# Mutating a minibinder against MntR

The target was the transcriptional regulator MntR from Spirochaetales.

Target sequence: MKNKPTQTVEDYLKSLLRLSDFDEELFVPMGTLARYLNLTAGTITTMVKRFVEDGWIEYQSRKGCRLTEKGLTLALQQQRKHRLIEHFLTNTLMMDVDDVHHEAEVLEHALSDKVLAYMDEFLGYPEKDPHGQPIFRSVGEYRSYKQA

Starting binder sequence: MTKEERKRHIKTVKLLLRLMKYIKEKGVSSSDMDSFLDFVLKILEIILDMVGSSVDIVKKIKNPAFDSDDRFKKVEKLAEDLLKELEKELKKD

Modelled complex:
């Protein structure tokens, strides 16, 4: 459906969350982000300016980018969708682990947030994805996991 | 296909049937139901490929000309037929 942020915003924020490695204070250098996303310096600069204007990230010269509270919320929502679908595909369907990431990327943008939430409830709120990574359902859960 | 794999696919199809009923009871919008049915059909397509059955029936059900209520029943029937086939093959060996 067309009510969610563009695929590039959600995907980029999810990537920045990954690169932050549970450190909300960490500024990720622009070069690191560009290499991870396989984007040119010009493209990442333009994108960062837009994300700052929209309130998704903070930028600090010579340090790079970090997620705002708003950005963190969206990144975690997208990560939850991705990890929940991966869990379903591998644990229920026995899908090959090498194929599951691509199928999950396609499906996470196709299903509505409401249906995915009902699926999460139906599955009993699985705690981990097929790679052993936690499936966080709130910013509070994310922050508590790091402090533990 | 091993006996263990067939048992797992039986569990998957049973789970999908229960999930379909759960989502229907929630009363989601027609648009949400159609996207969910596309998801279920993708899962059934994967299972059918593994079993060696034809996927042409799945493609016909994906046709957007179908009414959502009609689509739900057809996907449910496909899943029920697949379940019966898997259970029948399990009993042979």
């Amino acid at each position: 459906m067309k009510n969610k942020p563009t695929q590039t915003v959600e995907d980029y924020l999810k990537s920045l969350l990954r690169l932050s490695d549970f450190d909300e204070e960490l500024f990720v250098p622009m070069g690191t982000l560009a290499r991870y996303l396989n984007l040119t310096a010009g493209t990442i600069t333009t994108m960062v300016k837009r994300f700052v204007e929209d309130g998704w990230i903070e930028y600090q010269s010579r340090k790079g980018c970090r997620l705002t509270e708003k950005g963190l919320t969206l990144a975690l929502q997208q990560q939850r969708k991705h990890r929940l679908i991966e869990h379903f595909l591998t644990n229920t369907l026995m899908m090959d682990v090498d194929d599951v990431h691509h199928e999950a990327e396609v499906l996470e943008h196709a299903l509505s947030d409401k249906v995915l939430a009902y699926m999460d409830e139906f599955l009993g709120y699985p705690e981990k994805d097929p790679h052993g990574q936690p499936i966080f359902r709130s910013v509070g859960e994310y922050r508590s996991y790091k402090q533990a | 296909m091993t006996k263990e794999e067939r048992k797992r696919h039986i569990k998957t199809v049973k789970l999908l049937l229960r999930l379909m009923k759960y989502i229907k009871e929630k009363g989601v919008s027609s648009s949400d139901m159609d996207s969910f049915l596309d998801f279920v059909l993708k899962i059934l397509e994967i299972i059918l490929d593994m079993v060696g059955s034809s996927v042409d029936i799945v493609k016909k059900i994906k046709n957007p000309a179908f009414d959502s209520d009609d689509r739900f029943k057809k996907v449910e029937k496909l899943a029920e037929d697949l379940l019966k086939e898997l259970e029948k093959e399990l009993k042979k060996d």

All structures here were modelled, and the binding outcomes are predictions drawn from them, not measurements.

## Binder helix 1 at target Leu93

The first mutant combined T12Q with S35N and was predicted to be beneficial. Binder Thr12 had hydrogen-bonded to the backbone of target Thr92. The longer Gln12 bonded to the backbone of Leu93 instead and lay against Leu93 and Met95, so its reach may have suited this helix end better. Binder Asn35, like the serine before it, only grazed target Ala110 and Leu111. Neither mutation was tested alone, and both went into the template, the running best design.

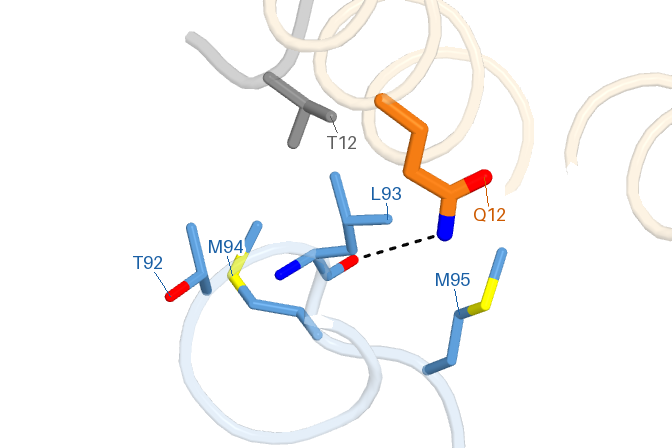
T12Q beside target Thr92, Leu93, Met94 and Met95, with the old side chain in gray, the new one in orange and target residues in blue. Throughout, dashed lines are the polar contacts of just the one model drawn; the discussion ignores those that don't recur across predictions.

L15V with F66D was expected to help. Binder Leu15 had touched target Thr92, Leu93 and Phe122, whereas Val15 kept only Leu93. Binder loop position 66 had no lasting target contact as either residue. A smaller side chain at 15 may have let the helix settle more comfortably, although the contacts alone did not explain the gain. Both mutations joined the template.

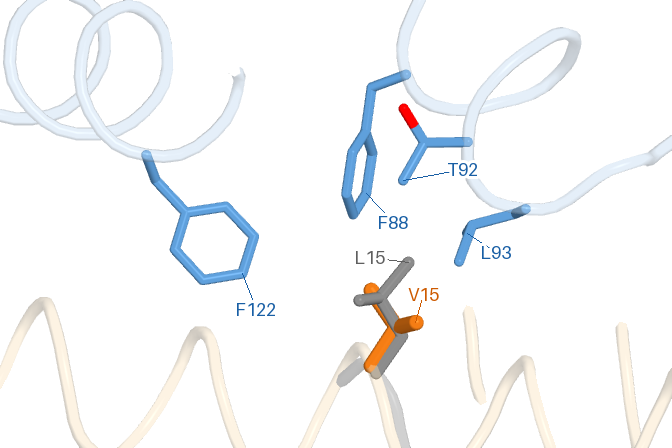
L15V with target Phe88, Thr92, Leu93 and Phe122.

## The target's aromatic face and Glu103

Pairing Y22Q with D32F was predicted to be strongly deleterious. In the template, binder Tyr22 rested against target Tyr118, Glu121 and Phe122 and hydrogen-bonded to Glu121, while binder Asp32 hydrogen-bonded to target Ser112 and touched Val115. The mutant could not be placed reliably on the target. Losing the ring, the Ser112 bond or both could have been responsible, and the template stayed as it was.

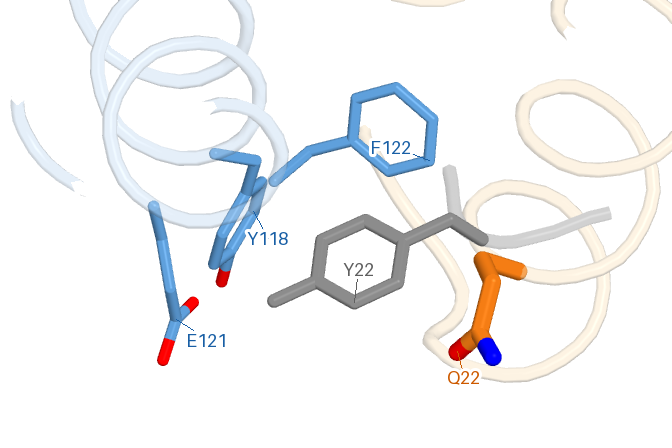
Y22Q laid onto the template's pose, near target Tyr118, Glu121 and Phe122.

R18Q plus Y22F came out neutral in the prediction and was not kept. Binder Gln18 leaned on target Phe122 as the arginine had. Binder Phe22 preserved the packing against target Tyr118, Glu121 and Phe122 but lacked the hydroxyl for the hydrogen bond, which suggested that the ring was the useful part of the tyrosine.

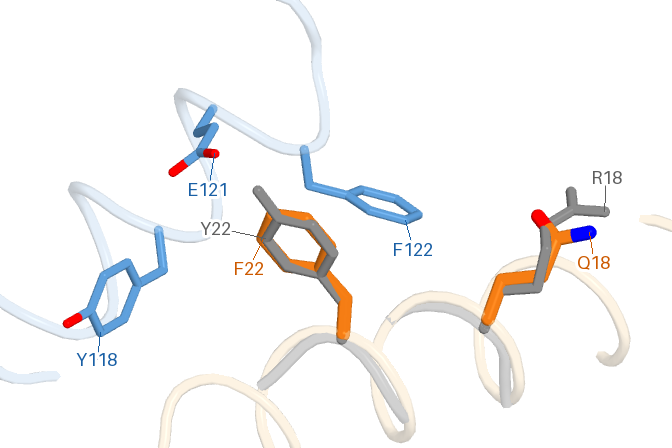
Y22F and R18Q with target Tyr118, Glu121 and Phe122.

When Y22F was combined with A65S, the expected effect was again neutral. Binder Phe22 made the same ring contacts, binder loop residue 65 stayed off the target, and binder Val15 picked up target Phe88. The bond to target Glu121 once more looked dispensable, perhaps because water can satisfy a carboxylate about as well. Neither mutation was adopted.

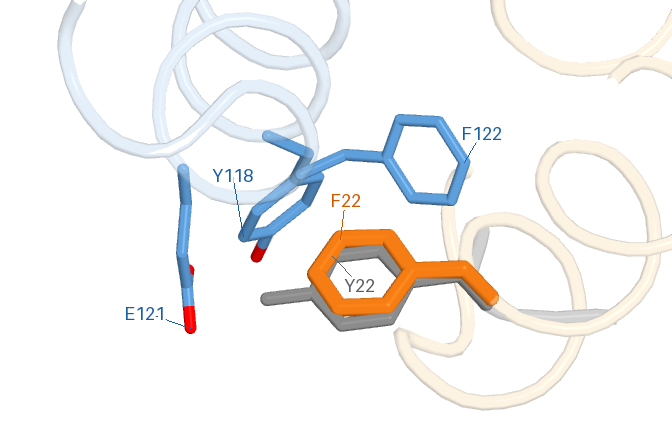
Y22F facing target Tyr118, Glu121 and Phe122.

On binder helix 2, D38V and D49R together were predicted to make no real difference. Neither aspartate had engaged the target steadily, and Val38 did not either, but Arg49 formed a salt bridge with target Glu103. Packing elsewhere was partly gained and partly lost. Surface ion pairs often barely repay the cost of shedding water, which may have applied here. The template was retained.

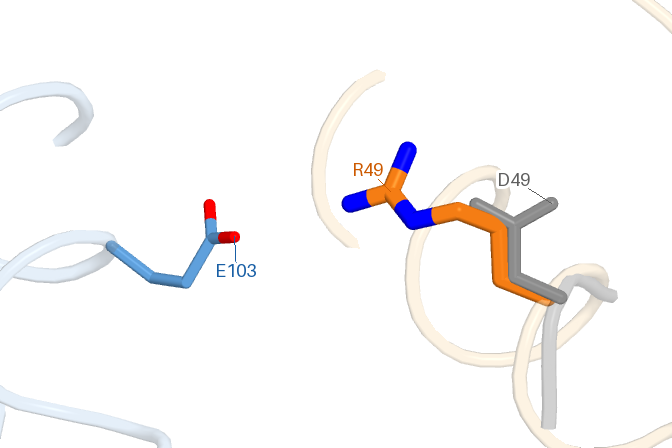
D49R opposite target Glu103.

The mutant carrying R18W and I23W was expected to hurt badly. Binder Trp18 still met target Phe122. Binder Ile23 had only brushed target Val115, Tyr118 and Met119, while Trp23 pressed against Tyr118, Met119 and Phe122. Among other shifts, binder Leu19 lost target Met119 and binder Arg8 lost target Met94. The added bulk plausibly displaced existing packing, though the two tryptophans could not be judged separately. Both were dropped.

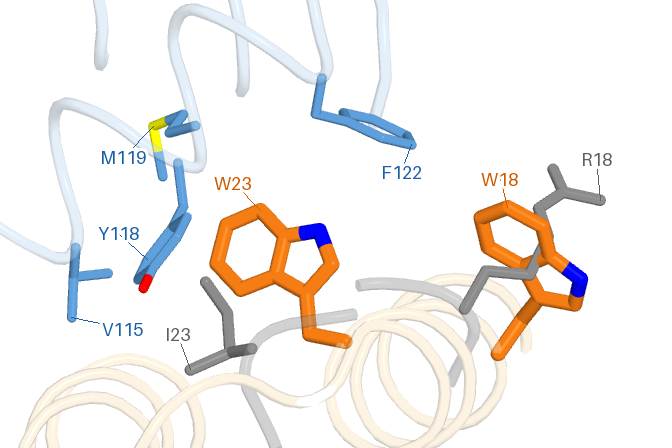
I23W and R18W among target Val115, Tyr118, Met119 and Phe122.

## Along binder helix 1 and into helix 2

Q12E with L19M was predicted to be deleterious and was set aside. Binder Glu12 still touched target Leu93 but lost the backbone hydrogen bond, consistent with a carboxylate being unable to donate one as an amide can. Binder Met19 reached the same target residues as the leucine: Phe88, Met119 and Phe122. Binder Lys11, Val15 and Leu16 lost their respective contacts with target Met94, Leu93 and Phe88. Either the missing bond or the more flexible methionine could have loosened the helix.

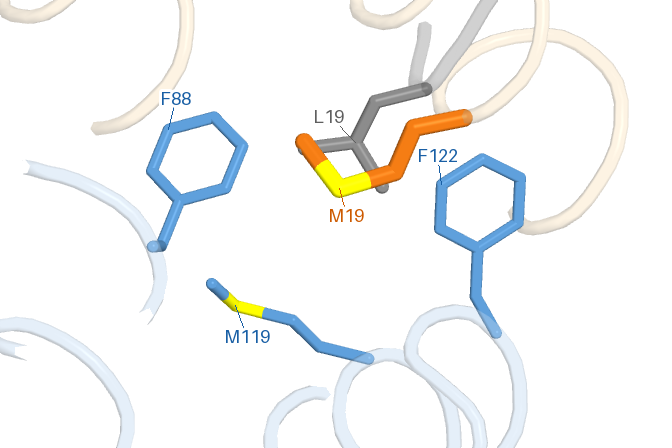
L19M with target Phe88, Met119 and Phe122.

For R18Q with N63P, the prediction was neutral, so the template stood. Binder Gln18 kept the contact with target Phe122, and binder loop position 63 had no stable partner on the target before or after. Position 18 apparently did not need a positive charge to lie against that ring.

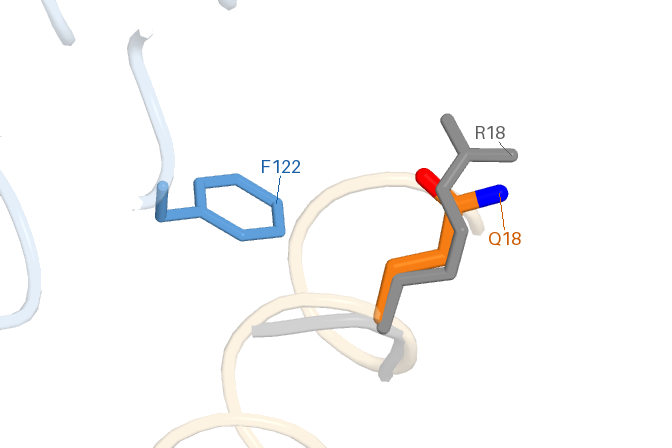
R18Q next to target Phe122.

E25R and M33P were expected to hurt as a pair. Neither binder position held a steady target contact in either form, yet binder Asp32 lost target Val115, Phe36 lost target Leu111, and Leu16 lost target Phe88. The effect was presumably indirect: proline restricts the backbone and may have reshaped the start of helix 2, although the charge reversal could also have contributed. The pair was discarded.

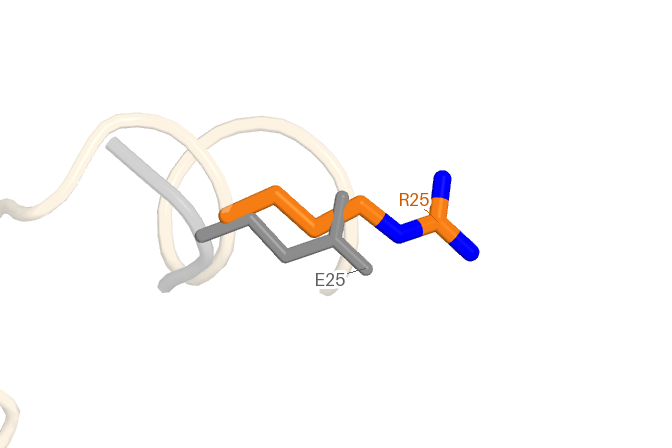
E25R, with no target residue near enough to be drawn.

## The hydrophobic centre and target Tyr118

Combining V15N with F39L was predicted to be deleterious. Binder Phe39 had spanned target Ile85, Phe88, Leu107, Leu111 and Met119, while the smaller Leu39 reached only Leu107 and Leu111. Binder Asn15 traded the valine's contact with target Leu93 for packing and a backbone hydrogen bond at Thr92. An underfilled hydrophobic pocket was a likely cost, and putting an amide at 15 may have been another. Neither mutation was carried forward.

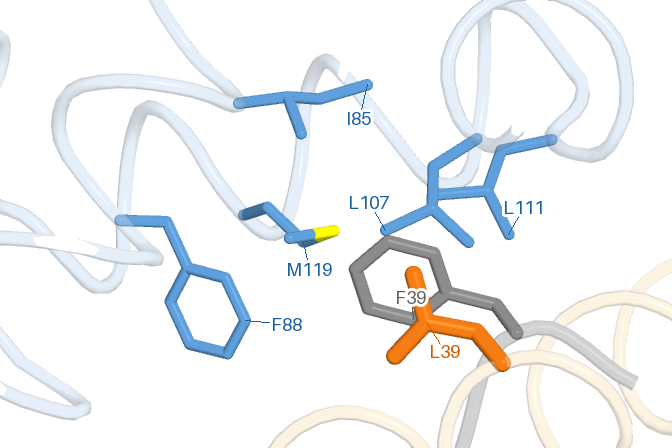
F39L surrounded by target Ile85, Phe88, Leu107, Leu111 and Met119.

I23Y together with K26V was expected to hurt severely and was rejected. In the template, binder Ile23 sat at the fringe of target Val115, Tyr118 and Met119, and binder Lys26 lay along target Tyr118 with a salt bridge to Glu121. Modelling gave no trustworthy arrangement for the mutant, so its contacts were unknown. Tyrosine may have crowded the site, while valine lacked both the reach and the charge of lysine.

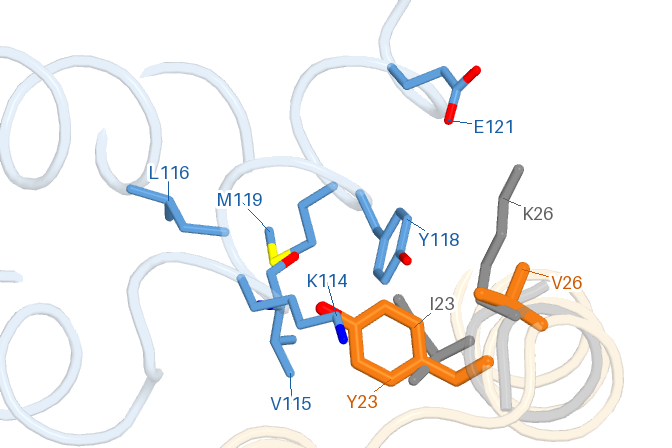
I23Y and K26V superimposed on the template's pose, with target Lys114, Val115, Leu116, Tyr118, Met119 and Glu121.

With I23W and F39Q, the predicted effect was strongly deleterious. Again there was no dependable complex to inspect. Judging from the template, the mutant put a polar amide where binder Phe39 had filled the hydrophobic pocket around target Phe88 and Leu107, and a large ring where binder Ile23 had made only glancing contact. Either could have disrupted the fit, and neither was kept.

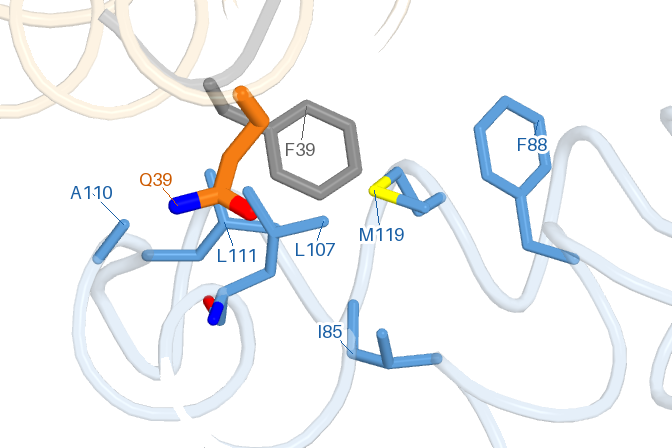
F39Q laid onto the template's pose, among target Ile85, Phe88, Leu107, Ala110, Leu111 and Met119.

Y22Q plus K26M was expected to hurt a great deal. Binder Gln22 retained only target Phe122, giving up Tyr118 and Glu121. Binder Met26 still lay on target Tyr118 but could not form the salt bridge. Farther away, binder Leu16, Phe36 and Ile43 also lost contacts. Since phenylalanine had been tolerated at 22, the missing ring, the missing lysine charge or both were likelier causes than the hydroxyl alone. The template was unchanged.

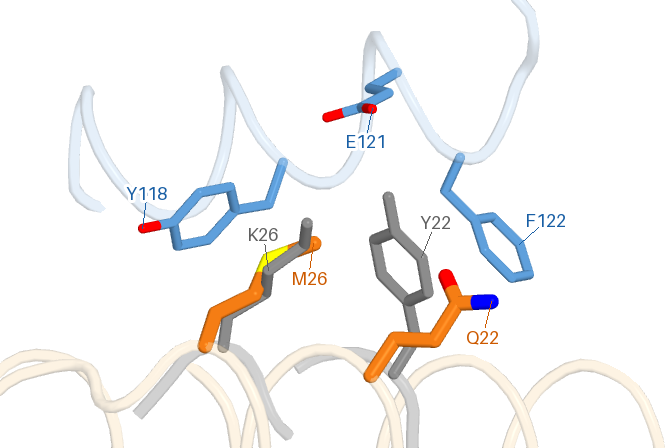
Y22Q and K26M with target Tyr118, Glu121 and Phe122.

The L19F and N35D mutant was predicted to be deleterious and went no further. Binder Phe19 touched target Phe88, Met119 and Phe122 just as the leucine had, and binder Asp35 still skimmed target Ala110 and Leu111. Binder Phe36 lost target Leu111. These contacts did not clearly explain the result, though extra bulk at 19 or the new charge at 35 might have mattered.

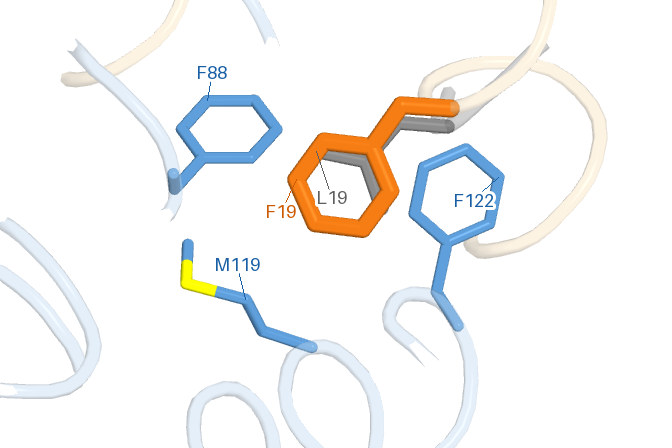
L19F against target Phe88, Met119 and Phe122.

## The flanks of the interface

V15T with N35A was expected neither to help nor to hurt, and was not adopted. Binder Thr15, close to valine in shape, kept the contact with target Leu93, and binder Ala35 remained marginal beside target Ala110 and Leu111. A small branched residue seemed sufficient at 15, and the amide at 35 seemed unnecessary. Binder Phe36 lost target Leu111 here too, so that loss alone was a poor explanation for the earlier setbacks.

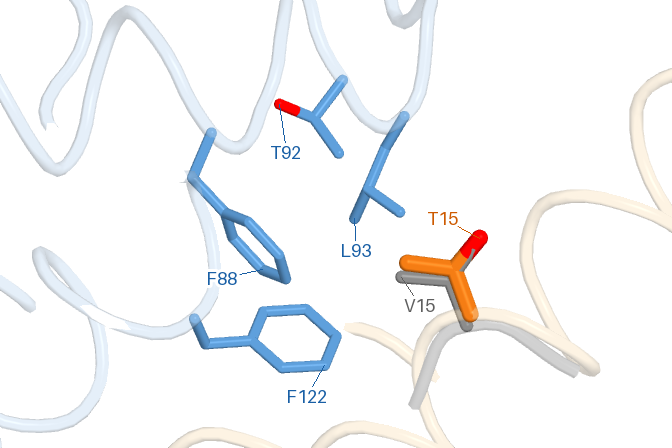
V15T near target Phe88, Thr92, Leu93 and Phe122.

Y22F paired with K42A was predicted to be neutral. Binder Phe22 again kept the ring contacts without the hydrogen bond to target Glu121. Binder Ala42 still touched target Leu107, suggesting that the lysine's long charged end had added little. The template was left in place.

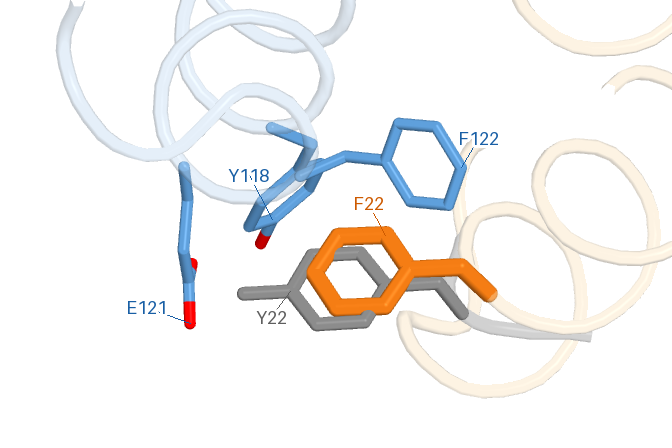
Y22F alongside target Tyr118, Glu121 and Phe122.

## The whole interface

The best design carried T12Q, L15V, S35N and F66D. It was predicted to bind far better than the starting binder, and its interface was modelled with confidence.

Final binder sequence: MTKEERKRHIKQVKVLLRLMKYIKEKGVSSSDMDNFLDFVLKILEIILDMVGSSVDIVKKIKNPADDSDDRFKKVEKLAEDLLKELEKELKKD

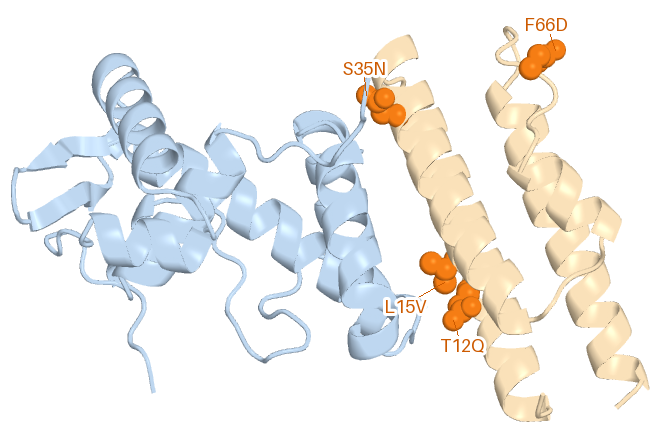
The final complex, with the target in pale blue, the binder in pale orange and side chains that differ from the start as orange spheres.

The predictions favored a well-fitted hydrophobic centre. Binder Phe39 filled the pocket formed by target Ile85, Phe88, Leu107, Leu111 and Met119, with binder Leu16, Leu19, Phe36 and Ile43 packing nearby. At target Leu93, they favored a hydrogen-bond donor with glutamine's reach at binder position 12 and a small branched residue, valine or threonine, at 15. Across target Tyr118, Glu121 and Phe122, they favored tyrosine or phenylalanine at binder position 22, a modest side chain such as isoleucine at 23, and lysine at 26. The best design also kept binder Asp32 bonded to target Ser112.

The changes to avoid in the binder, going by these predictions, were large aromatics at 23, glutamine at 22, smaller or polar residues at 39, loss of the lysine at 26 and, more tentatively, replacing Leu19 or putting proline at 33. Each came paired with another mutation, so these remain inferences. Extra contacts were not enough on their own: the new salt bridge to target Glu103 brought no predicted gain, and the added tryptophan packing came with a large predicted loss.